Biochemist: Which surface does the binder cover? The target is a Staphylococcaceae transcriptional regulator with an XRE-family helix-turn-helix domain.

Target: MSFSKRMKKARDNKKMTLAQLGKIIDKTEATVQRYESGSIKNLKNDTIVQIANALEVNPAYLMGWIDEPNTSEEENEHTKAIAAHIREDATEEEIKEIQKFIDYTFHNRNQ

Starting minibinder: SPTDAFLSRLNKKNLRLLAVMLREYESPYRKRAQRHLDNLWQAYNQADEADQEAIKQAYQRAHRESKAMVRDIRALEAEALRRAQ

Predicted complex (target, then binder):
Amino acid sequence: MSFSKRMKKARDNKKMTLAQLGKIIDKTEATVQRYESGSIKNLKNDTIVQIANALEVNPAYLMGWIDEPNTSEEENEHTKAIAAHIREDATEEEIKEIQKFIDYTFHNRNQ
Amino acid sequence: SPTDAFLSRLNKKNLRLLAVMLREYESPYRKRAQRHLDNLWQAYNQADEADQEAIKQAYQRAHRESKAMVRDIRALEAEALRRAQ
Repeated sequence: MSFSKRMKKARDNKKMTLAQLGKIIDKTEATVQRYESGSIKNLKNDTIVQIANALEVNPAYLMGWIDEPNTSEEENEHTKAIAAHIREDATEEEIKEIQKFIDYTFHNRNQ
Repeated sequence: SPTDAFLSRLNKKNLRLLAVMLREYESPYRKRAQRHLDNLWQAYNQADEADQEAIKQAYQRAHRESKAMVRDIRALEAEALRRAQ
């Protein structure tokens, strides 16, 4: 997928118009349209970062280095309450044994 | 497998506890991995052109590794919850 296609996809996900994006990055609507059509080459790094910030995506995604625009995730309050209850029912021995298993399973893959 | 053997010894209470603790393990890992990726991005922008390709490849490698790690953590969480049903 090209830079222009990634940019348009991210802008569509934000339901943002070309004019709105142009206002944020201090470019005309016509210039933004040309970025998305592939008519402008040699985009400066600062411009790429401005576009990425406006679209709330990782600039590496726009550059084609990675396939995911971002990976932010948050739990809702109901899920947090259930987790806290499960934790409160656990003994220290149960927590310690499970933590040791998790560490054994994943720690070495990141070292 | 050692993972299968461990899961098979857990009662349903501890399978649910494992799922909770896997989510708790993922959050700080994800934050640390993102900080590392941000540092590589900054290094790329500050580097001479001769070094930029190597830094880009380090970024791509670190991203693939963190993505695979999160995928594996979540798969184990899902398996624990499946067994706890």

Structural biologist: It covers a hydrophobic helical face carrying the target's I98, F101, I102 and F106, and a separate patch around the target's W65. Every structure and outcome here is a prediction, with no measured affinity behind it.

Biochemist: The first step makes L22I and Y29W in the binder's second helix. L22 rests against the target's I102, and Y29 against its N110.

Structural biologist: The pair is expected to be neutral, so the start remains the running best. I22 keeps its neighbor, while W29 hydrogen-bonds to the backbone of the target's R109, perhaps an even trade.

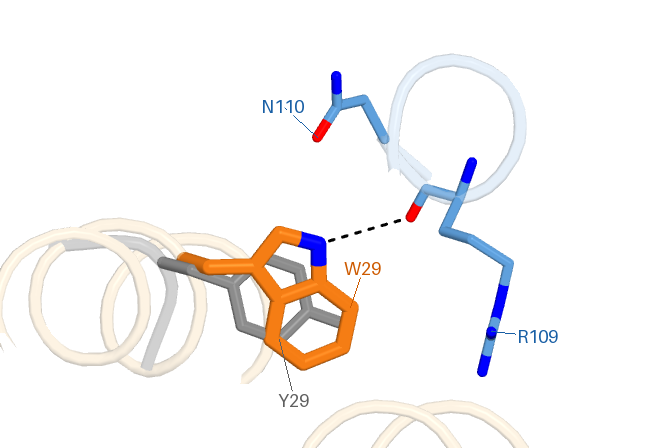
Y29W beside the target's R109 and N110, with the old side chain gray, the new one orange and target residues blue. The close-ups each come from a single predicted structure, whose polar contacts are dashed; the discussion ignores those that don't recur across predictions.

Biochemist: What about L22A, shortening that leucine beside the target's I102?

Structural biologist: No real change is expected, and it is set aside. Alanine only grazes I102, suggesting that this leucine contributes little.

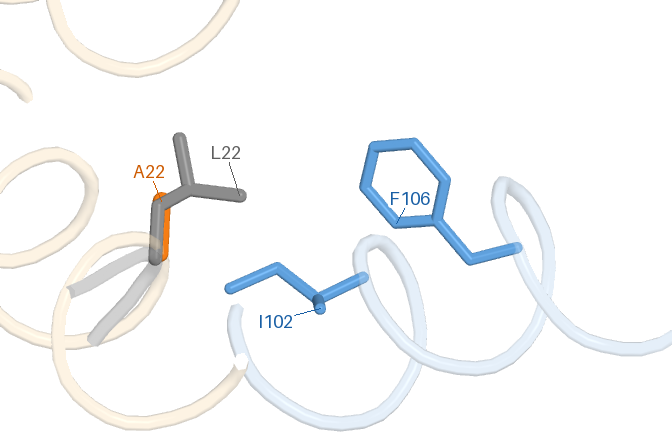
L22A near the target's I102 and F106.

Biochemist: And Y59S in the third helix? The tyrosine hydrogen-bonds to the target's N58 and lies against its A60, W65 and I66.

Structural biologist: It is expected to make little difference and is not kept. Serine reaches only W65, but the binder's D38 gains a hydrogen bond to N58, which may compensate.

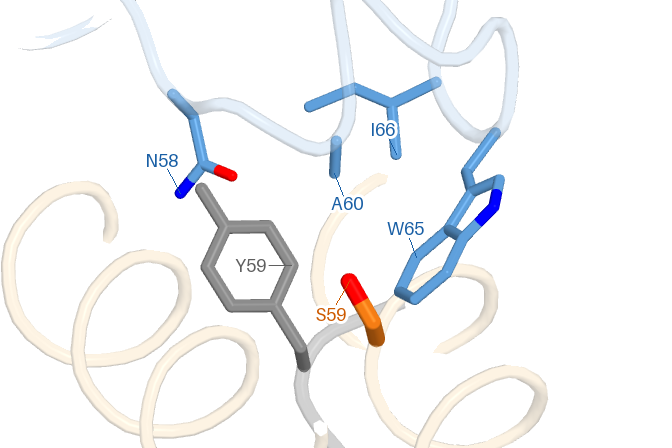
Y59S with the target's N58, A60, W65 and I66.

Biochemist: Next come L18D and L22V. In the second helix, L18 nestles among the target's I98, F101 and I102, and L22 shares I102.

Structural biologist: They are expected to hurt badly and are discarded. Neither new residue holds a contact, the binder shifts, and its K13 loses a salt bridge to the target's E94. Burying a charged aspartate among hydrophobic groups is the likely cost, though that substitution is not tested alone.

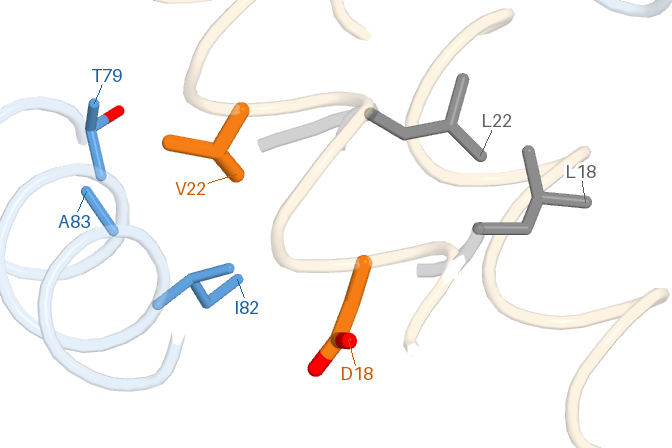
L18D and L22V near the target's T79, I82 and A83, with the old binder laid onto the new pose.

Biochemist: How about Q60Y with R74E, both in the third helix? Q60 touches the target's W65 and hydrogen-bonds to its backbone, while R74 forms a salt bridge with the target's E73.

Structural biologist: The expected effect is neutral, so neither stays. Y60 still leans on W65, but both polar links disappear. They may be dispensable, or the new ring may offset their loss.

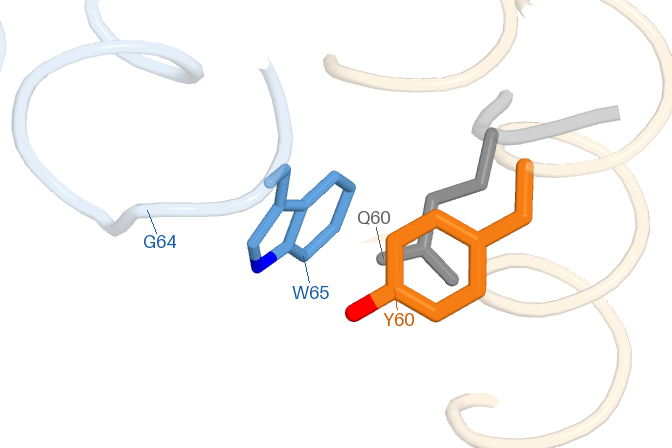
Q60Y beside the target's G64 and W65.

Biochemist: And R32E, where the second helix brushes the target's N110?

Structural biologist: It is expected to leave binding much the same and is not adopted. Glutamate finds no lasting partner, and the arginine probably offers little to lose.

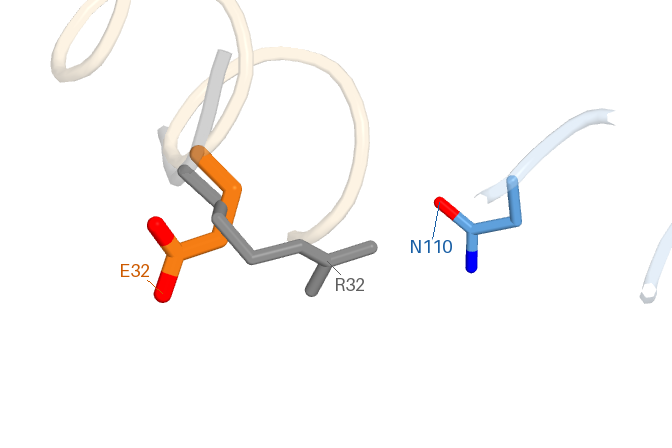
R32E near the target's N110.

Biochemist: Further along that helix, W41 sits against the target's V49, P59, A60, M63 and W65. What does W41F do?

Structural biologist: It is expected to help and becomes the running best. Phenylalanine keeps the same neighbors, although the binder's Y59 loses its hydrogen bond to the target's N58. The smaller ring may fit this hydrophobic pocket more comfortably, but the contacts alone don't show why.

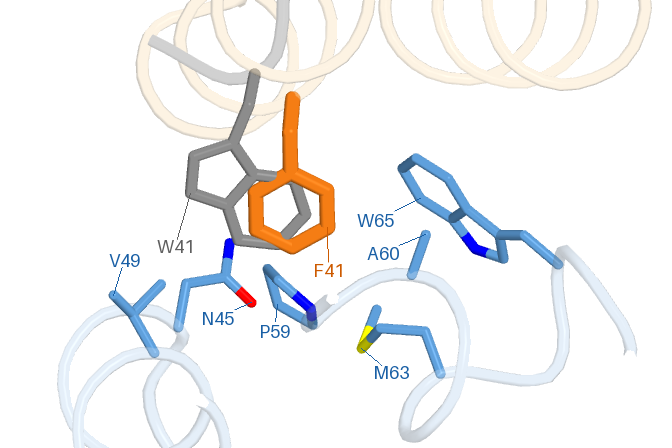
W41F among the target's N45, V49, P59, A60, M63 and W65.

Biochemist: Then H63N and A68V, in the third helix? H63 meets the target's I66, and A68 skims its R109.

Structural biologist: Together they are expected to hurt, so both are dropped. Each position retains its partner, but the binder's K13 and K67 lose packing against the target's D89 and E68, respectively. Those losses may matter, though neither substitution can be singled out.

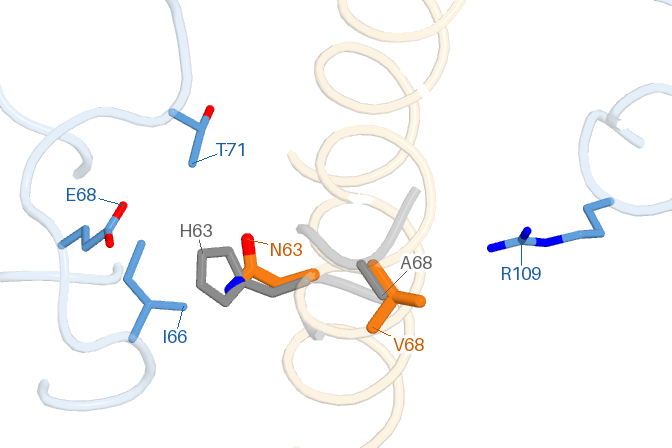
H63N and A68V with the target's I66, E68, T71 and R109.

Biochemist: What of L18A with R74H? The leucine contacts the target's I98, F101 and I102, and the arginine pairs with its E73.

Structural biologist: No clear effect is expected, and the running best stands. A18 touches only I98, and H74 hardly reaches E73. This suggests that lost bulk at binder position 18 is easier to bear than added charge.

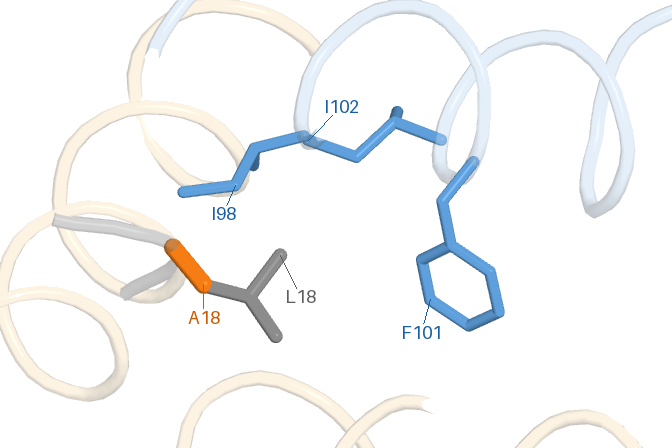
L18A facing the target's I98, F101 and I102.

Biochemist: And Y59T, replacing the ring against the target's A60, W65 and I66?

Structural biologist: That is expected to hurt and is rejected. Threonine touches only W65, and the binder's F41 loses contact with A60. Serine is neutral in the W41 design, so ring loss alone is no explanation. Threonine's branched side chain may suit the helix poorly, or the ring may matter more alongside F41.

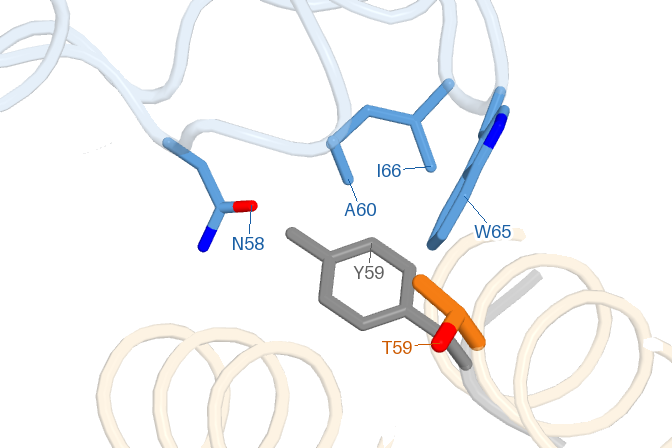
Y59T with the target's N58, A60, W65 and I66.

Biochemist: What about A50G, at a third-helix position away from the target?

Structural biologist: It is expected to be neutral and is left behind. Glycine makes no contact either, so the interface presumably doesn't notice.

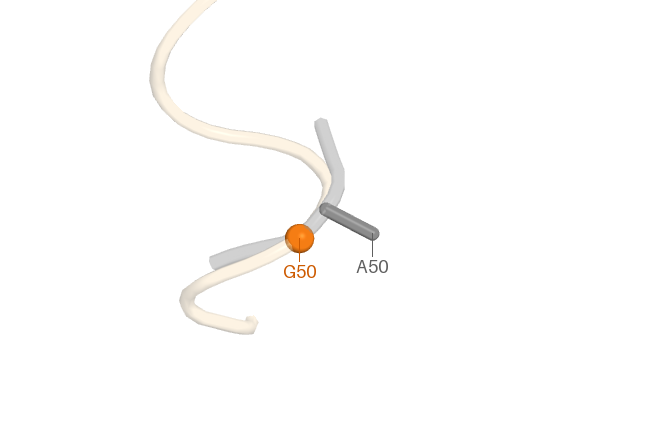
A50G, with no target residue close enough to draw.

Biochemist: And R23K? This second-helix arginine now only brushes the target's E75 and T79.

Structural biologist: Little change is expected, so the running best keeps arginine. Lysine grazes E75 with the same positive charge, probably too similar to matter.

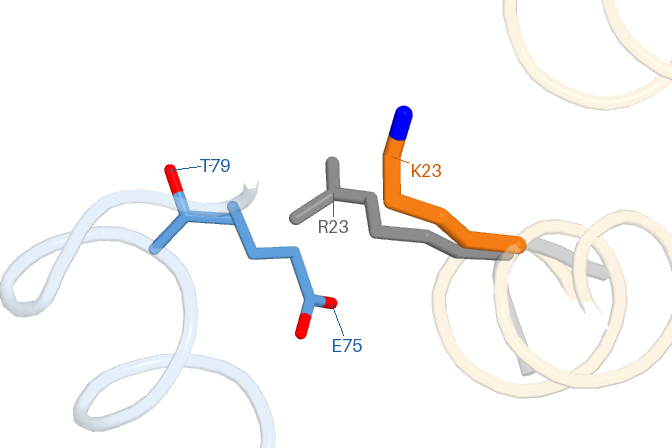
R23K near the target's E75 and T79.

Biochemist: Now take Y59F with Q60N. Y59 covers the target's A60, W65 and I66, while Q60 touches W65 and bonds to its backbone.

Structural biologist: This step is expected to hurt and goes no further. F59 preserves the packing, but the shorter N60 loses W65 entirely, whereas the tolerated Y60 keeps touching it. That gap may be the cost, though the missing tyrosine hydroxyl could also contribute.

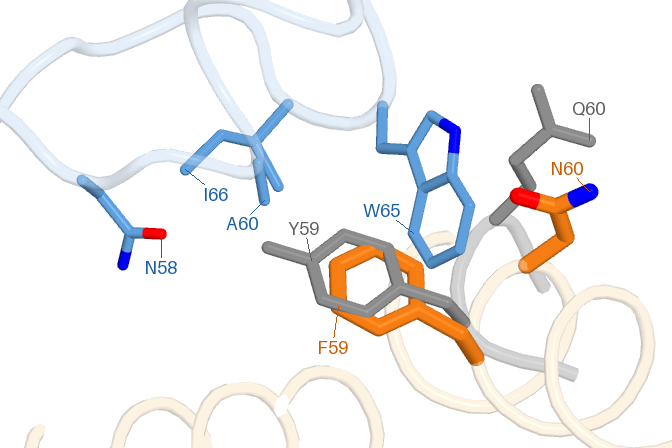
Y59F and Q60N with the target's N58, A60, W65 and I66.

Biochemist: What if R23K comes with F41Y? R23 skims the target's E75 and T79, and F41 occupies the pocket of its V49, P59, A60, M63 and W65.

Structural biologist: The combination is expected to help, and both substitutions enter the running best. K23 has no persistent partner, while Y41 keeps the pocket contacts. Since R23K alone is neutral, tyrosine probably supplies the gain, though no new hydrogen bond explains it.

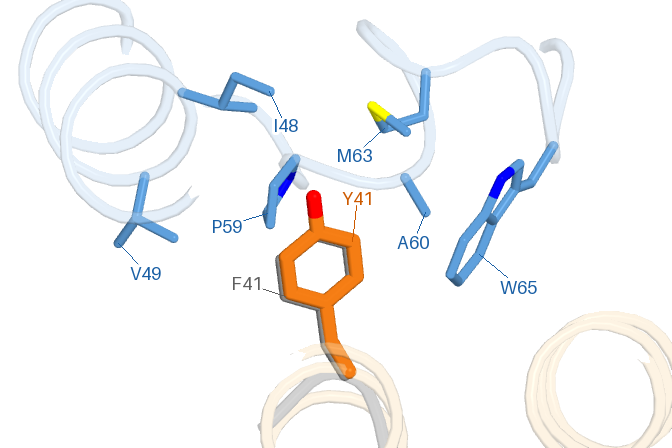
F41Y among the target's I48, V49, P59, A60, M63 and W65.

Biochemist: And R74L, at the salt bridge with the target's E73?

Structural biologist: It is expected to hurt, so arginine stays. Leucine makes no lasting contact, and the binder's Y41 and D72 lose packing against the target's V49 and R109, respectively. Steps with glutamate or histidine here also lose the bridge yet are neutral, so the trouble may be a hydrophobic group in polar surroundings.

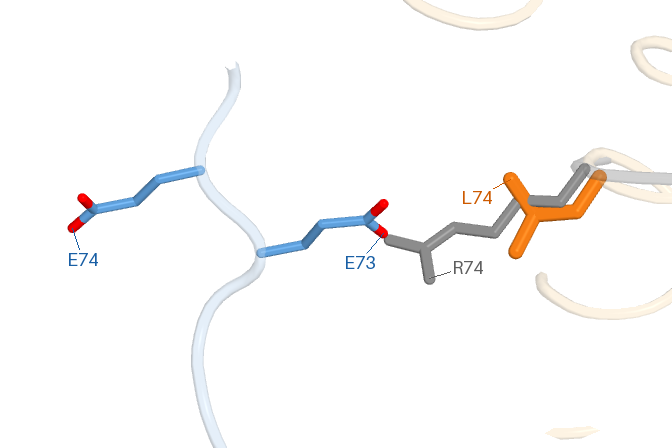
R74L near the target's E73 and E74.

Biochemist: How do L18F and Y25V fare in the second helix? L18 meets the target's I98, F101 and I102, while Y25 lies against its I102 and F106 and hydrogen-bonds to its N110.

Structural biologist: They are expected to make no appreciable difference and are not retained. F18 keeps the leucine's partners, while V25 holds only I102. The larger ring at 18 might offset the loss at 25, or both may be tolerated.

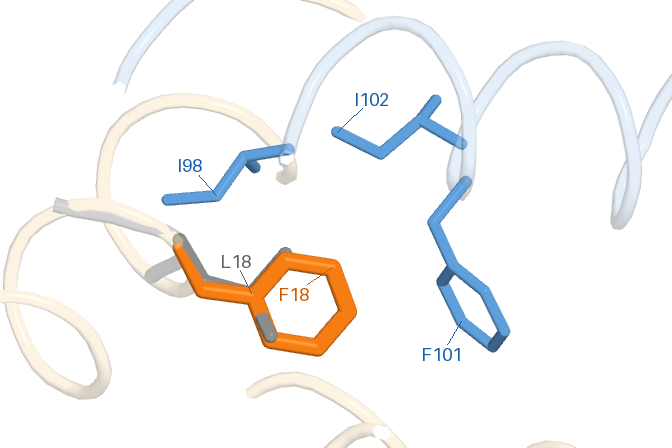
L18F against the target's I98, F101 and I102.

Biochemist: Which design is best overall?

Structural biologist: The one carrying R23K and W41Y relative to the start. It is predicted to bind far better, with a confidently modelled interface.

Final minibinder: SPTDAFLSRLNKKNLRLLAVMLKEYESPYRKRAQRHLDNLYQAYNQADEADQEAIKQAYQRAHRESKAMVRDIRALEAEALRRAQ

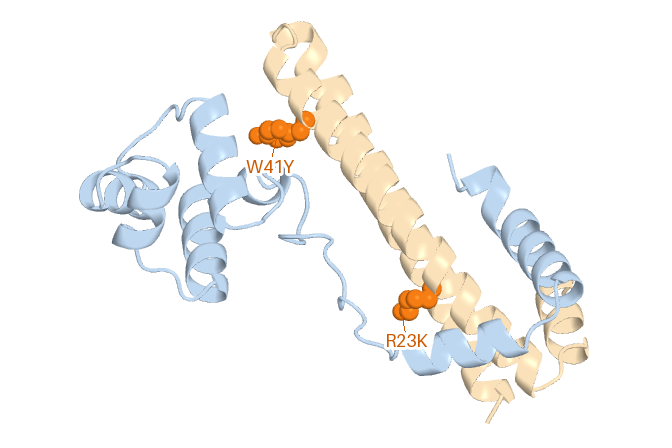
The final complex, with the target pale blue, the binder pale orange and side chains that differ from the start as orange spheres.

Biochemist: So what does this target want from a binder?

Structural biologist: The predictions favor a single aromatic ring at binder position 41, apparently best as tyrosine, in the pocket beside the target's M63 and W65. Nearby, they favor keeping the binder's Y59 and a side chain at 60 long enough to reach W65.

On the target's helical face from I98 to F106, the modelled interface rests on the binder's hydrophobic F6, L17, L18, M21, Y25, I73 and L76, though of these only 18 and 25 are varied. Binder positions 18 and 22 tolerate different sizes of nonpolar side chain, and 74 seems to prefer a polar one. The predictions argue against threonine at 59, leucine at 74, and the pairs Y59F with Q60N and H63N with A68V. Above all, they disfavor L18D with L22V, probably because it puts a charge against that hydrophobic face.